# Binder Design Notes: A Nanobody Against a UPF0223 Family Protein

## The target and its site

The target was a UPF0223 family protein from Acholeplasmatales; the sequence used may be only one domain of it. The UPF label marks a protein family whose function has not been characterized.

Target sequence: MKNKNYDIDFELFTVEEVVKIVGFFKLIEDAKTKRIDKDLLIRKYKEYRSIINSIALEKKYDRMLYEKSGVSIYHTIKNLH

The site combined helical and loop residues. The helices supplied Phe10, Glu11, Val15, Glu16, Val18, Val19, Val22 and Lys26, while the loops supplied Lys4, Asn5, Tyr6, Ile8 and Phe13. Much of this surface was greasy, with two acidic residues, Glu11 and Glu16, and the basic Lys4 and Lys26 among the hydrophobic ones.

The binder was a nanobody, a single antibody domain that usually recognizes its target through three loops, CDR1, CDR2 and CDR3.

Starting binder sequence: EVQLVESGGGLVQTGGSLRLSCTASGSTSNLLWEGWYRQVPGTQYELVAGIRSSGRITYEDSVKGRFTISRDNAKNTLYLQMNSLKPEDTGMYYCAGLLRSTFELSWGQGTQVTVSS

Co-folded model of the target and the binder:
Amino acid sequence: MKNKNYDIDFELFTVEEVVKIVGFFKLIEDAKTKRIDKDLLIRKYKEYRSIINSIALEKKYDRMLYEKSGVSIYHTIKNLH
Amino acid sequence: EVQLVESGGGLVQTGGSLRLSCTASGSTSNLLWEGWYRQVPGTQYELVAGIRSSGRITYEDSVKGRFTISRDNAKNTLYLQMNSLKPEDTGMYYCAGLLRSTFELSWGQGTQVTVSS
């Protein structure tokens, strides 16, 4: 696939969970160029982690987002502190 | 890229029935999932029922056994048969489709359902 779509394990999640996951990815991408409320970002990160509920998937999606958009979830969240 | 148009809302008495329709046009092969949401103004949207392109159906607990979602592929039309309606079912009902290309929801304009006692 040549398209720069998100690569999400759709069948592991409800549609509501997928929407929240993608919403979080977009927020991380936006943080690359925009000021984002720290409290909002932390809250969405906690929500995201509770949905994923897997360190392996967190690493997979961090790599996927880096390859797609040039941003890292880990580094974005770490830099808030 | 995908347009969704709802119809079939209205005023009905408690215990009554309505059937909502949602006709999709445009790049309809781009839909991974289609469903119905509802909202009382000033509140969050609540998922009512949905169907994946695979045919897998999901219902919110509060509507199980009363509502039936179905799809007519020849007409690109999604249906929600709502039976045994309660005042708590009152709200604006929206058809939504999850796009394969973006994993974002495309929304219809909404149709009002009002259930009187």
């Amino acid at each position: 696939m040549k398209n720069k779509n998100y690569d999400i394990d759709f069948e592991l999640f409800t549609v509501e969970e997928v929407v929240k996951i993608v919403g979080f990815f977009k927020l991380i991408e936006d943080a690359k160029t925009k000021r984002i409320d720290k409290d909002l970002l932390i809250r969405k990160y906690k929500e995201y982690r509770s949905i994923i509920n897997s360190i392996a998937l967190e690493k997979k999606y961090d790599r996927m987002l880096y390859e797609k958009s040039g941003v890292s979830i880990y580094h974005t969240i770490k830099n808030l502190h | 890229e995908v347009q969704l148009v709802e119809s079939g809302g209205g005023l009905v008495q408690t215990g009554g029935s309505l059937r909502l329709s949602c006709t999709a046009s445009g790049s309809t092969s781009n839909l991974l999932w289609e469903g119905w949401y509802r909202q009382v103004p000033g509140t969050q949207y609540e998922l009512v029922a949905g169907i994946r392109s695979s045919g897998r159906i999901t219902y919110e607990d509060s509507v199980k056994g009363r509502f039936t979602i179905s799809r007519d592929n020849a007409k690109n039309t999604l249906y929600l048969q709502m039976n045994s309606l309660k005042p708590e079912d009152t709200g604006m009902y929206y058809c939504a489709g999850l796009l394969r290309s973006t994993f974002e929801l495309s929304w219809g304009q909404g149709t009002q359902v009002t259930v009187s006692s």

Residues are numbered sequentially along each chain, not by an antibody numbering scheme. Every structure and every verdict below was computed; nothing was measured in the laboratory, so all statements about binding are predictions.

In the starting model, the binder's CDR1 placed Leu32 against target Phe10 and Trp33 against target Val15. Arg52 in CDR2 contacted Phe10, formed a salt bridge with Glu11 and hydrogen-bonded to the backbone of Phe13. In CDR3, Leu98 sat on Phe10, Phe103 nestled among Tyr6, Ile8, Phe10, Val18 and Val22, Leu105 met Val19, and Glu104 paired with Lys26. The backbone of Ser101 hydrogen-bonded to Asn5. From the framework, Tyr37 and Leu47 both reached Glu16.

Each trial changed the best design so far, called the incumbent. A mutation was carried forward only if the predicted ranking improved.

## Trial 1: F103G

The predicted outcome of F103G for engagement of the target was a loss, and the starting design remained the incumbent. Phe103, in CDR3, had filled a greasy patch formed by target Tyr6, Ile8, Phe10, Val18 and Val22. With Gly103, the model offered no placement that could be trusted. A likely reason is that glycine has no side chain with which to cover those hydrophobic residues.

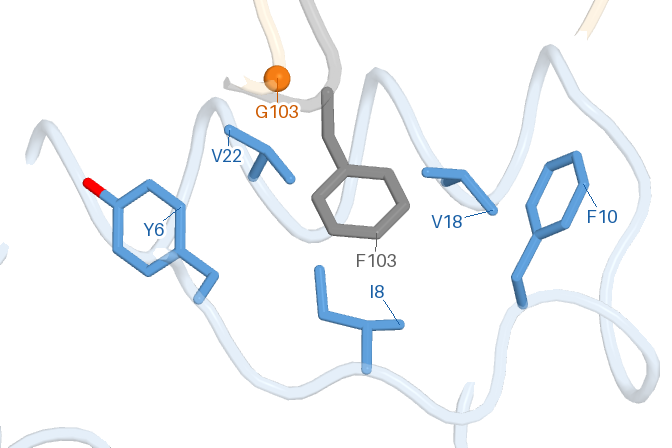
Close-up of F103G laid onto the earlier design's pose, with the old side chain in gray, the new residue in orange and target residues Tyr6, Ile8, Phe10, Val18 and Val22 in blue. Throughout, dashed lines are the polar contacts of just the one model drawn; the text follows the consensus of the predictions, so the two can differ.

## Trial 2: R52T

Applied to the incumbent, R52T was predicted to disfavor binding, so Arg52 stayed. This CDR2 residue had done three jobs: it lay against target Phe10, formed a salt bridge with Glu11 and hydrogen-bonded to the backbone of Phe13. The contacts of Thr52 could not be modelled with confidence. Threonine is short and uncharged, so it cannot form a salt bridge with Glu11, which probably contributed to the poorer ranking.

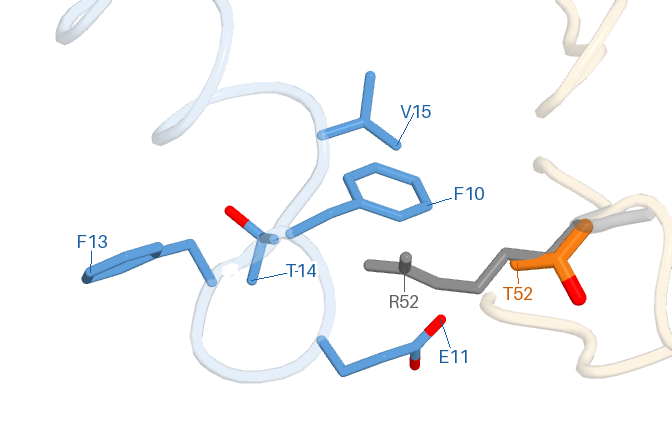
Close-up of R52T laid onto the earlier design's pose, with target residues Phe10, Glu11, Phe13, Thr14 and Val15.

## Trial 3: R52K

With R52K on the binder, predicted affinity increased relative to the incumbent, and the mutation was carried forward. Lys52 kept the salt bridge with target Glu11, the packing on Phe10 and the hydrogen bond to the backbone of Phe13, and it added one to the backbone of Phe10. Elsewhere, binder Ser54 gained a hydrogen bond to Glu11 and Leu98 reached Val15, while Phe103 lost its contact with Phe10 and Glu104 its packing on Lys26. Lysine preserved the positive charge that suits Glu11; the added polar contacts may explain the gain over arginine.

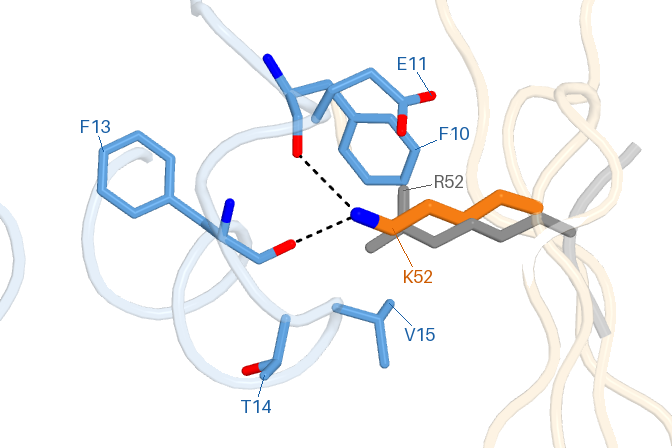
Close-up of R52K, with target residues Phe10, Glu11, Phe13, Thr14 and Val15.

## Trial 4: L32M

Tagged L32M, the binder was now predicted to bind the target less readily, and Leu32 was retained. Leu32, in CDR1, rested on target Phe10, and so did Met32. Both side chains are hydrophobic and of similar size, so the listed contacts do not explain the lower ranking. The trial is a reminder that keeping a contact partner does not guarantee keeping the predicted affinity.

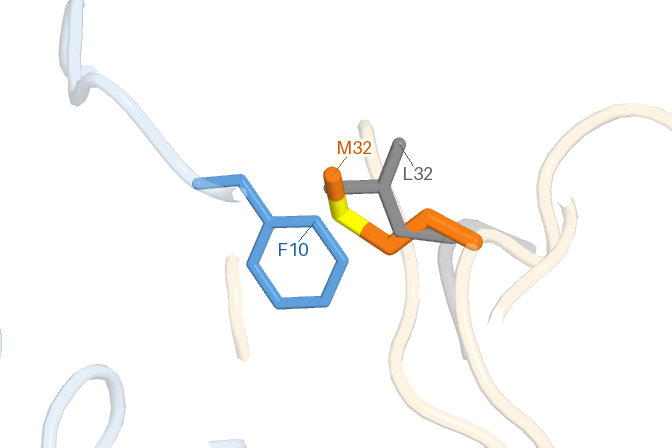
Close-up of L32M, with target residue Phe10.

## Trial 5: L98W

Per the model, L98W probably impaired recognition of the target, and by a large margin; Leu98 stayed in the incumbent. This CDR3 residue had been touching target Phe10 and Val15. No reliable set of contacts emerged for Trp98. Tryptophan is hydrophobic too, so greasiness alone was evidently not enough; its much greater bulk may have been hard to accommodate here.

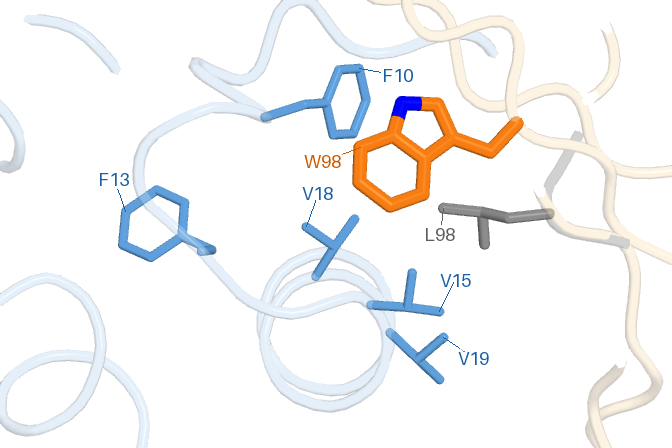
Close-up of L98W, with target residues Phe10, Phe13, Val15, Val18 and Val19.

## Trial 6: F103V

The predicted outcome of F103V for engagement of the target was a loss, leaving Phe103 in place. In the incumbent, Phe103 covered target Tyr6, Ile8, Val18 and Val22. Val103 held on to Val22 alone. Valine is hydrophobic, but it is smaller than phenylalanine and lacks an aromatic ring, so it probably could not span the same patch.

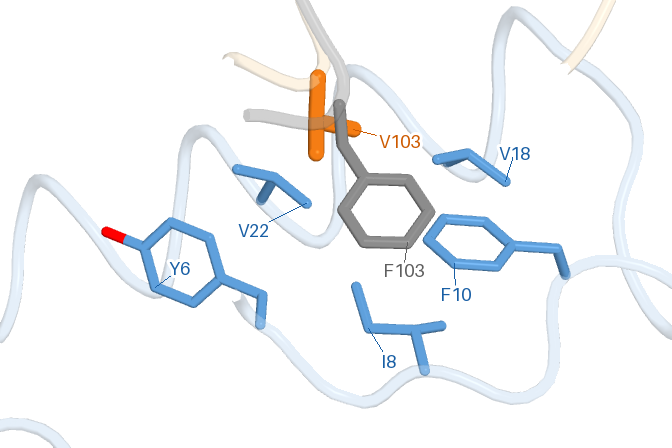
Close-up of F103V, with target residues Tyr6, Ile8, Phe10, Val18 and Val22.

## Trial 7: F103K

Applied to the incumbent, F103K was predicted to disfavor binding strongly, and it was not kept. The mutation exchanged an aromatic side chain, seated against target Tyr6, Ile8, Val18 and Val22, for a charged one. The model gave no dependable position for Lys103. Placing a positive charge against mostly hydrophobic residues is usually costly, which is a reasonable inference for the size of the drop.

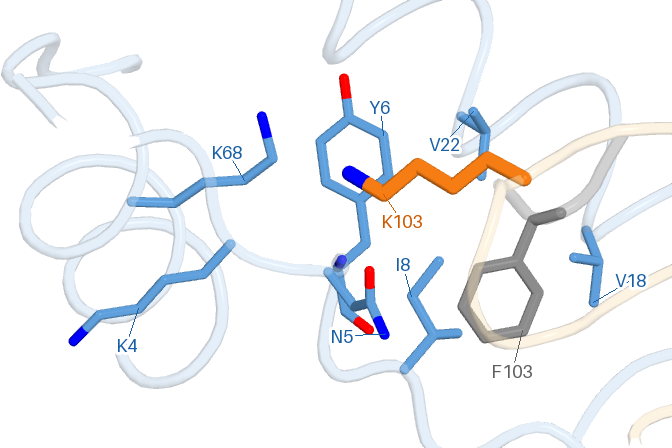
Close-up of F103K laid onto the earlier design's pose, with target residues Lys4, Asn5, Tyr6, Ile8, Val18, Val22 and Lys68.

## Trial 8: W33V

With W33V on the binder, predicted affinity decreased sharply relative to the incumbent, so Trp33 remained. By this stage Trp33, in CDR1, was packed against both Phe10 and Val15 of the target. The contacts of Val33 were too uncertain to interpret. Valine is hydrophobic but far smaller than tryptophan, and it probably left much of that surface uncovered.

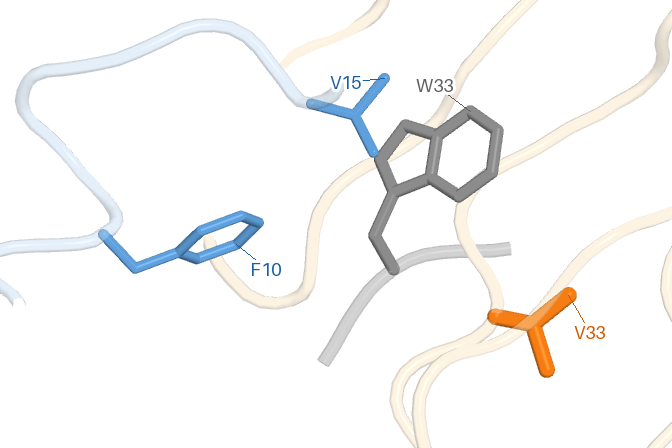
Close-up of W33V laid onto the earlier design's pose, with target residues Phe10 and Val15.

## Trial 9: F103Q

Tagged F103Q, the binder was now predicted to bind the target far less readily, and the incumbent was unchanged. Phe103 again gave up its place beside target Tyr6, Ile8, Val18 and Val22, this time to a neutral polar side chain. Gln103 had no trustworthy modelled placement. Since glutamine carries no charge, its polarity and missing aromatic ring are the likelier problems against this greasy patch.

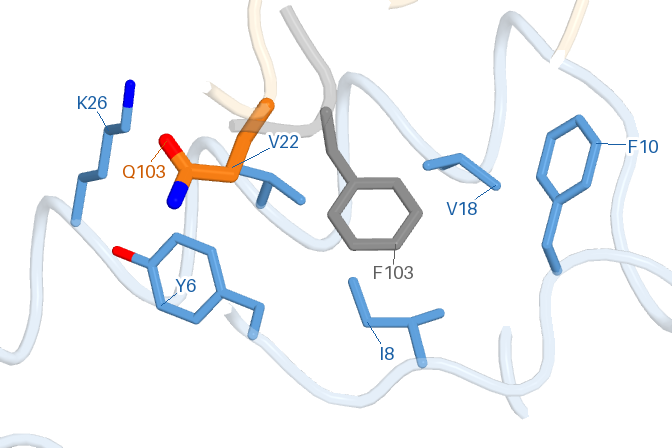
Close-up of F103Q laid onto the earlier design's pose, with target residues Tyr6, Ile8, Phe10, Val18, Val22 and Lys26.

## Trial 10: K52S

Per the model, K52S probably impaired recognition of the target, with a large fall in ranking; Lys52 was kept. Lys52 had packed on target Phe10, paired with Glu11 and hydrogen-bonded to the backbones of Phe10 and Phe13. For Ser52, the model was not sure enough to assign contacts. As with threonine earlier, the side chain was short and uncharged, and so could not supply the salt bridge.

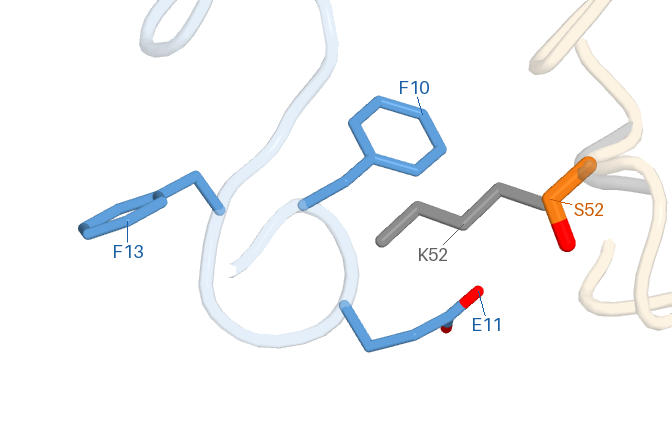
Close-up of K52S laid onto the earlier design's pose, with target residues Phe10, Glu11 and Phe13.

## Trial 11: W33E

The predicted outcome of W33E for engagement of the target was a heavy loss, and Trp33 held its position. The tryptophan had lain on target Phe10 and Val15, both hydrophobic. Glu33 could not be placed with confidence. A negatively charged side chain is a poor match for such neighbors, and this probably weighed on the ranking.

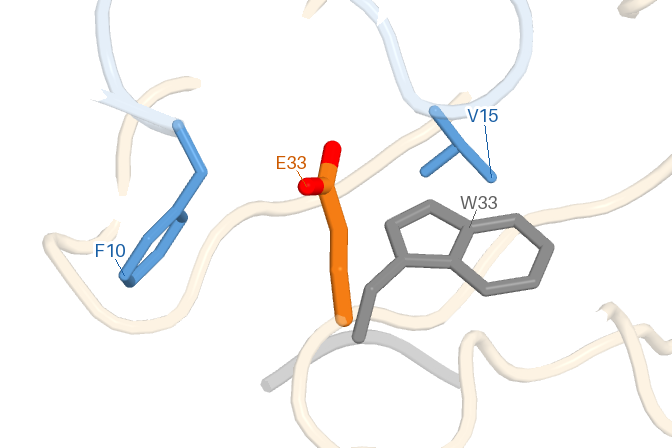
Close-up of W33E, with target residues Phe10 and Val15.

## Trial 12: L32Y

Applied to the incumbent, L32Y was predicted to disfavor binding by a wide margin, so Leu32 stayed. Leu32 had rested on target Phe10, a partner that might seem to welcome another aromatic ring. Yet the model produced no firm contacts for Tyr32. Tyrosine is bulkier and more polar than leucine, and either property may have counted against it.

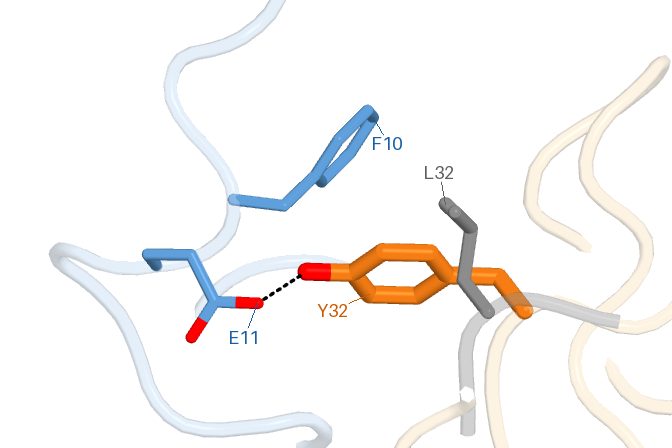
Close-up of L32Y, with target residues Phe10 and Glu11.

## Trial 13: F103I

With F103I on the binder, predicted affinity decreased greatly relative to the incumbent, and Phe103 was retained. The phenylalanine had packed on target Tyr6, Ile8, Val18 and Val22; the pose of Ile103 was too doubtful to read. Isoleucine is hydrophobic but not aromatic, which suggests that the ring matters here. Why it ranked so poorly when valine's loss was less severe is not clear from the contacts.

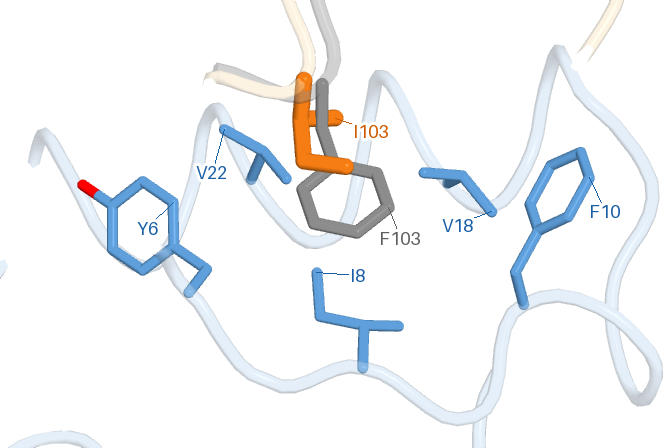
Close-up of F103I laid onto the earlier design's pose, with target residues Tyr6, Ile8, Phe10, Val18 and Val22.

## Trial 14: S101I

Tagged S101I, the binder was now predicted to bind the target less readily, and Ser101 was kept. At this point Ser101, in CDR3, made only slight contact with target Asn5. Ile101 brushed against Lys4 as well as Asn5, but just as lightly. A bulky hydrophobic side chain beside two polar residues is a questionable match, though such faint contacts leave the cause uncertain.

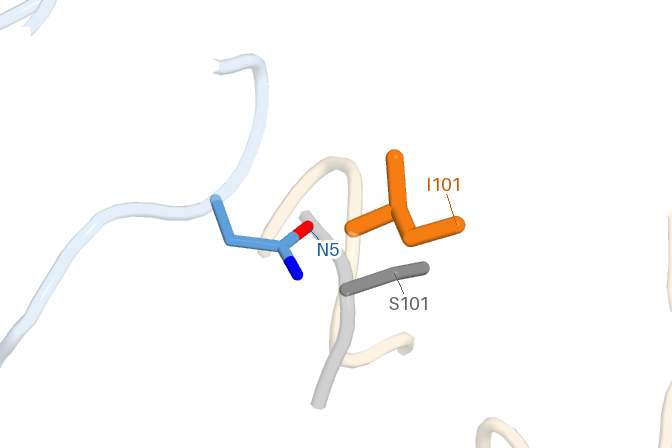
Close-up of S101I, with target residue Asn5.

## Trial 15: F103E

Per the model, F103E probably impaired recognition of the target severely, and the incumbent stood. Phe103 had once more been packed against target Tyr6, Ile8, Val18 and Val22. No placement of Glu103 earned confidence. Glutamate put a negative charge where lysine had put a positive one, and both were strongly disfavored, which suggests that charge of either sign is unwelcome in this patch.

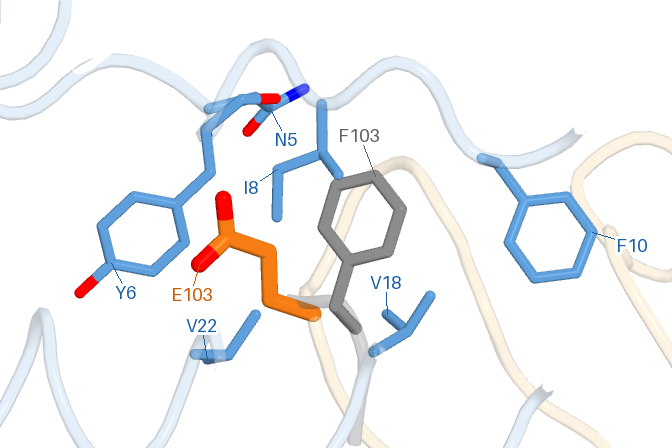
Close-up of F103E laid onto the earlier design's pose, with target residues Asn5, Tyr6, Ile8, Phe10, Val18 and Val22.

## Trial 16: L98M

The predicted outcome of L98M for engagement of the target was an improvement, and Met98 joined Lys52 in the incumbent. Leu98 had packed on target Phe10 and Val15; Met98 kept both and added Val18. Elsewhere, binder Leu47 gained packing on Glu16, and Phe103 gained packing on Phe10. Methionine is hydrophobic, unbranched and flexible, which may have helped it reach the extra valine without the bulk of tryptophan.

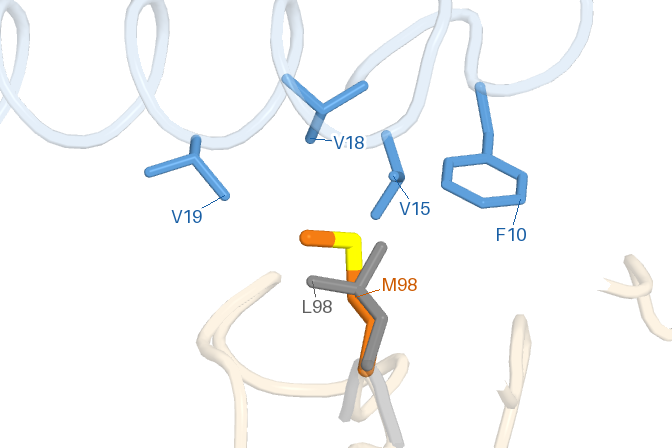
Close-up of L98M, with target residues Phe10, Val15, Val18 and Val19.

## Trial 17: S101G

Applied to the incumbent, S101G was predicted to favor binding, and it too was carried forward. Ser101 had only grazed target Asn5 and Tyr6. Gly101 instead formed a hydrogen bond between its own backbone and that of Tyr6. With no side chain to accommodate, glycine may have made this backbone contact easier.

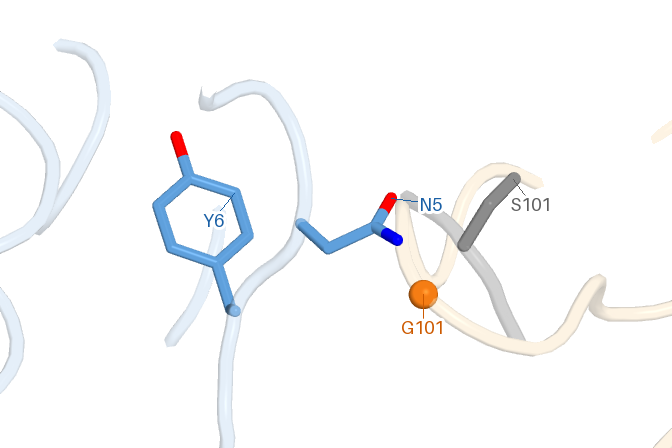
Close-up of S101G, with target residues Asn5 and Tyr6.

## The best design

The best design carried R52K, L98M and S101G together, and it was predicted to rank far better than the starting binder. Confidence in its modelled interface was moderate.

Final binder sequence: EVQLVESGGGLVQTGGSLRLSCTASGSTSNLLWEGWYRQVPGTQYELVAGIKSSGRITYEDSVKGRFTISRDNAKNTLYLQMNSLKPEDTGMYYCAGMLRGTFELSWGQGTQVTVSS

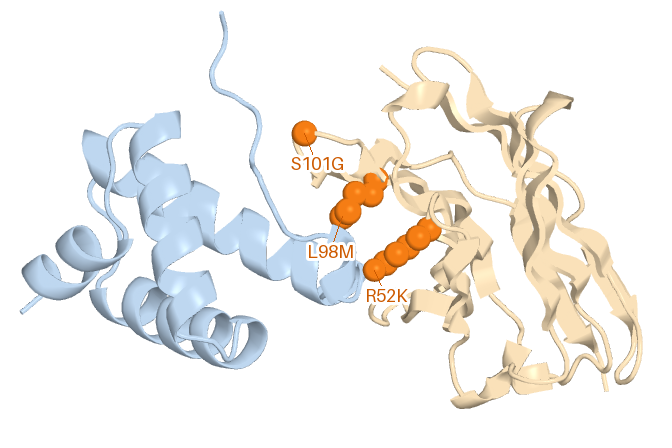
The whole final complex, with the target in pale blue, the binder in pale orange and the side chains that differ from the start as orange spheres.

## What this target wants from a binder

The predictions favor a large aromatic side chain at binder position 103, facing target Tyr6, Ile8, Phe10, Val18 and Val22. Glycine, valine, isoleucine, glutamine, lysine and glutamate all ranked lower than phenylalanine there, so small, polar and charged replacements are best avoided. Other aromatic residues were not tried. Position 33 followed a similar pattern: tryptophan against Phe10 and Val15 outranked both valine and glutamate.

Position 52 favored a long, positively charged side chain that could pair with target Glu11 and hydrogen-bond to the nearby backbone. Lysine ranked above arginine, while threonine and serine, both short and uncharged, fell behind.

Two positions called for a closer fit. At 98, a hydrophobic side chain of moderate size was favored, with methionine above leucine and tryptophan far below. At 32, leucine outranked methionine and tyrosine, although the contacts did not explain why methionine fell short. Position 101 favored glycine, which made a backbone hydrogen bond to Tyr6, over serine, and serine over isoleucine.

Leu47 beside Glu16, Ser54 with Glu11, and Glu104 with Lys26 completed the modelled interface. None of these was mutated, so their importance remains an inference from contacts alone. Overall, the predictions favor covering the greasy surface with well-sized hydrophobic side chains, meeting Glu11 with a positive charge, and keeping CDR3 slim where it passes Tyr6.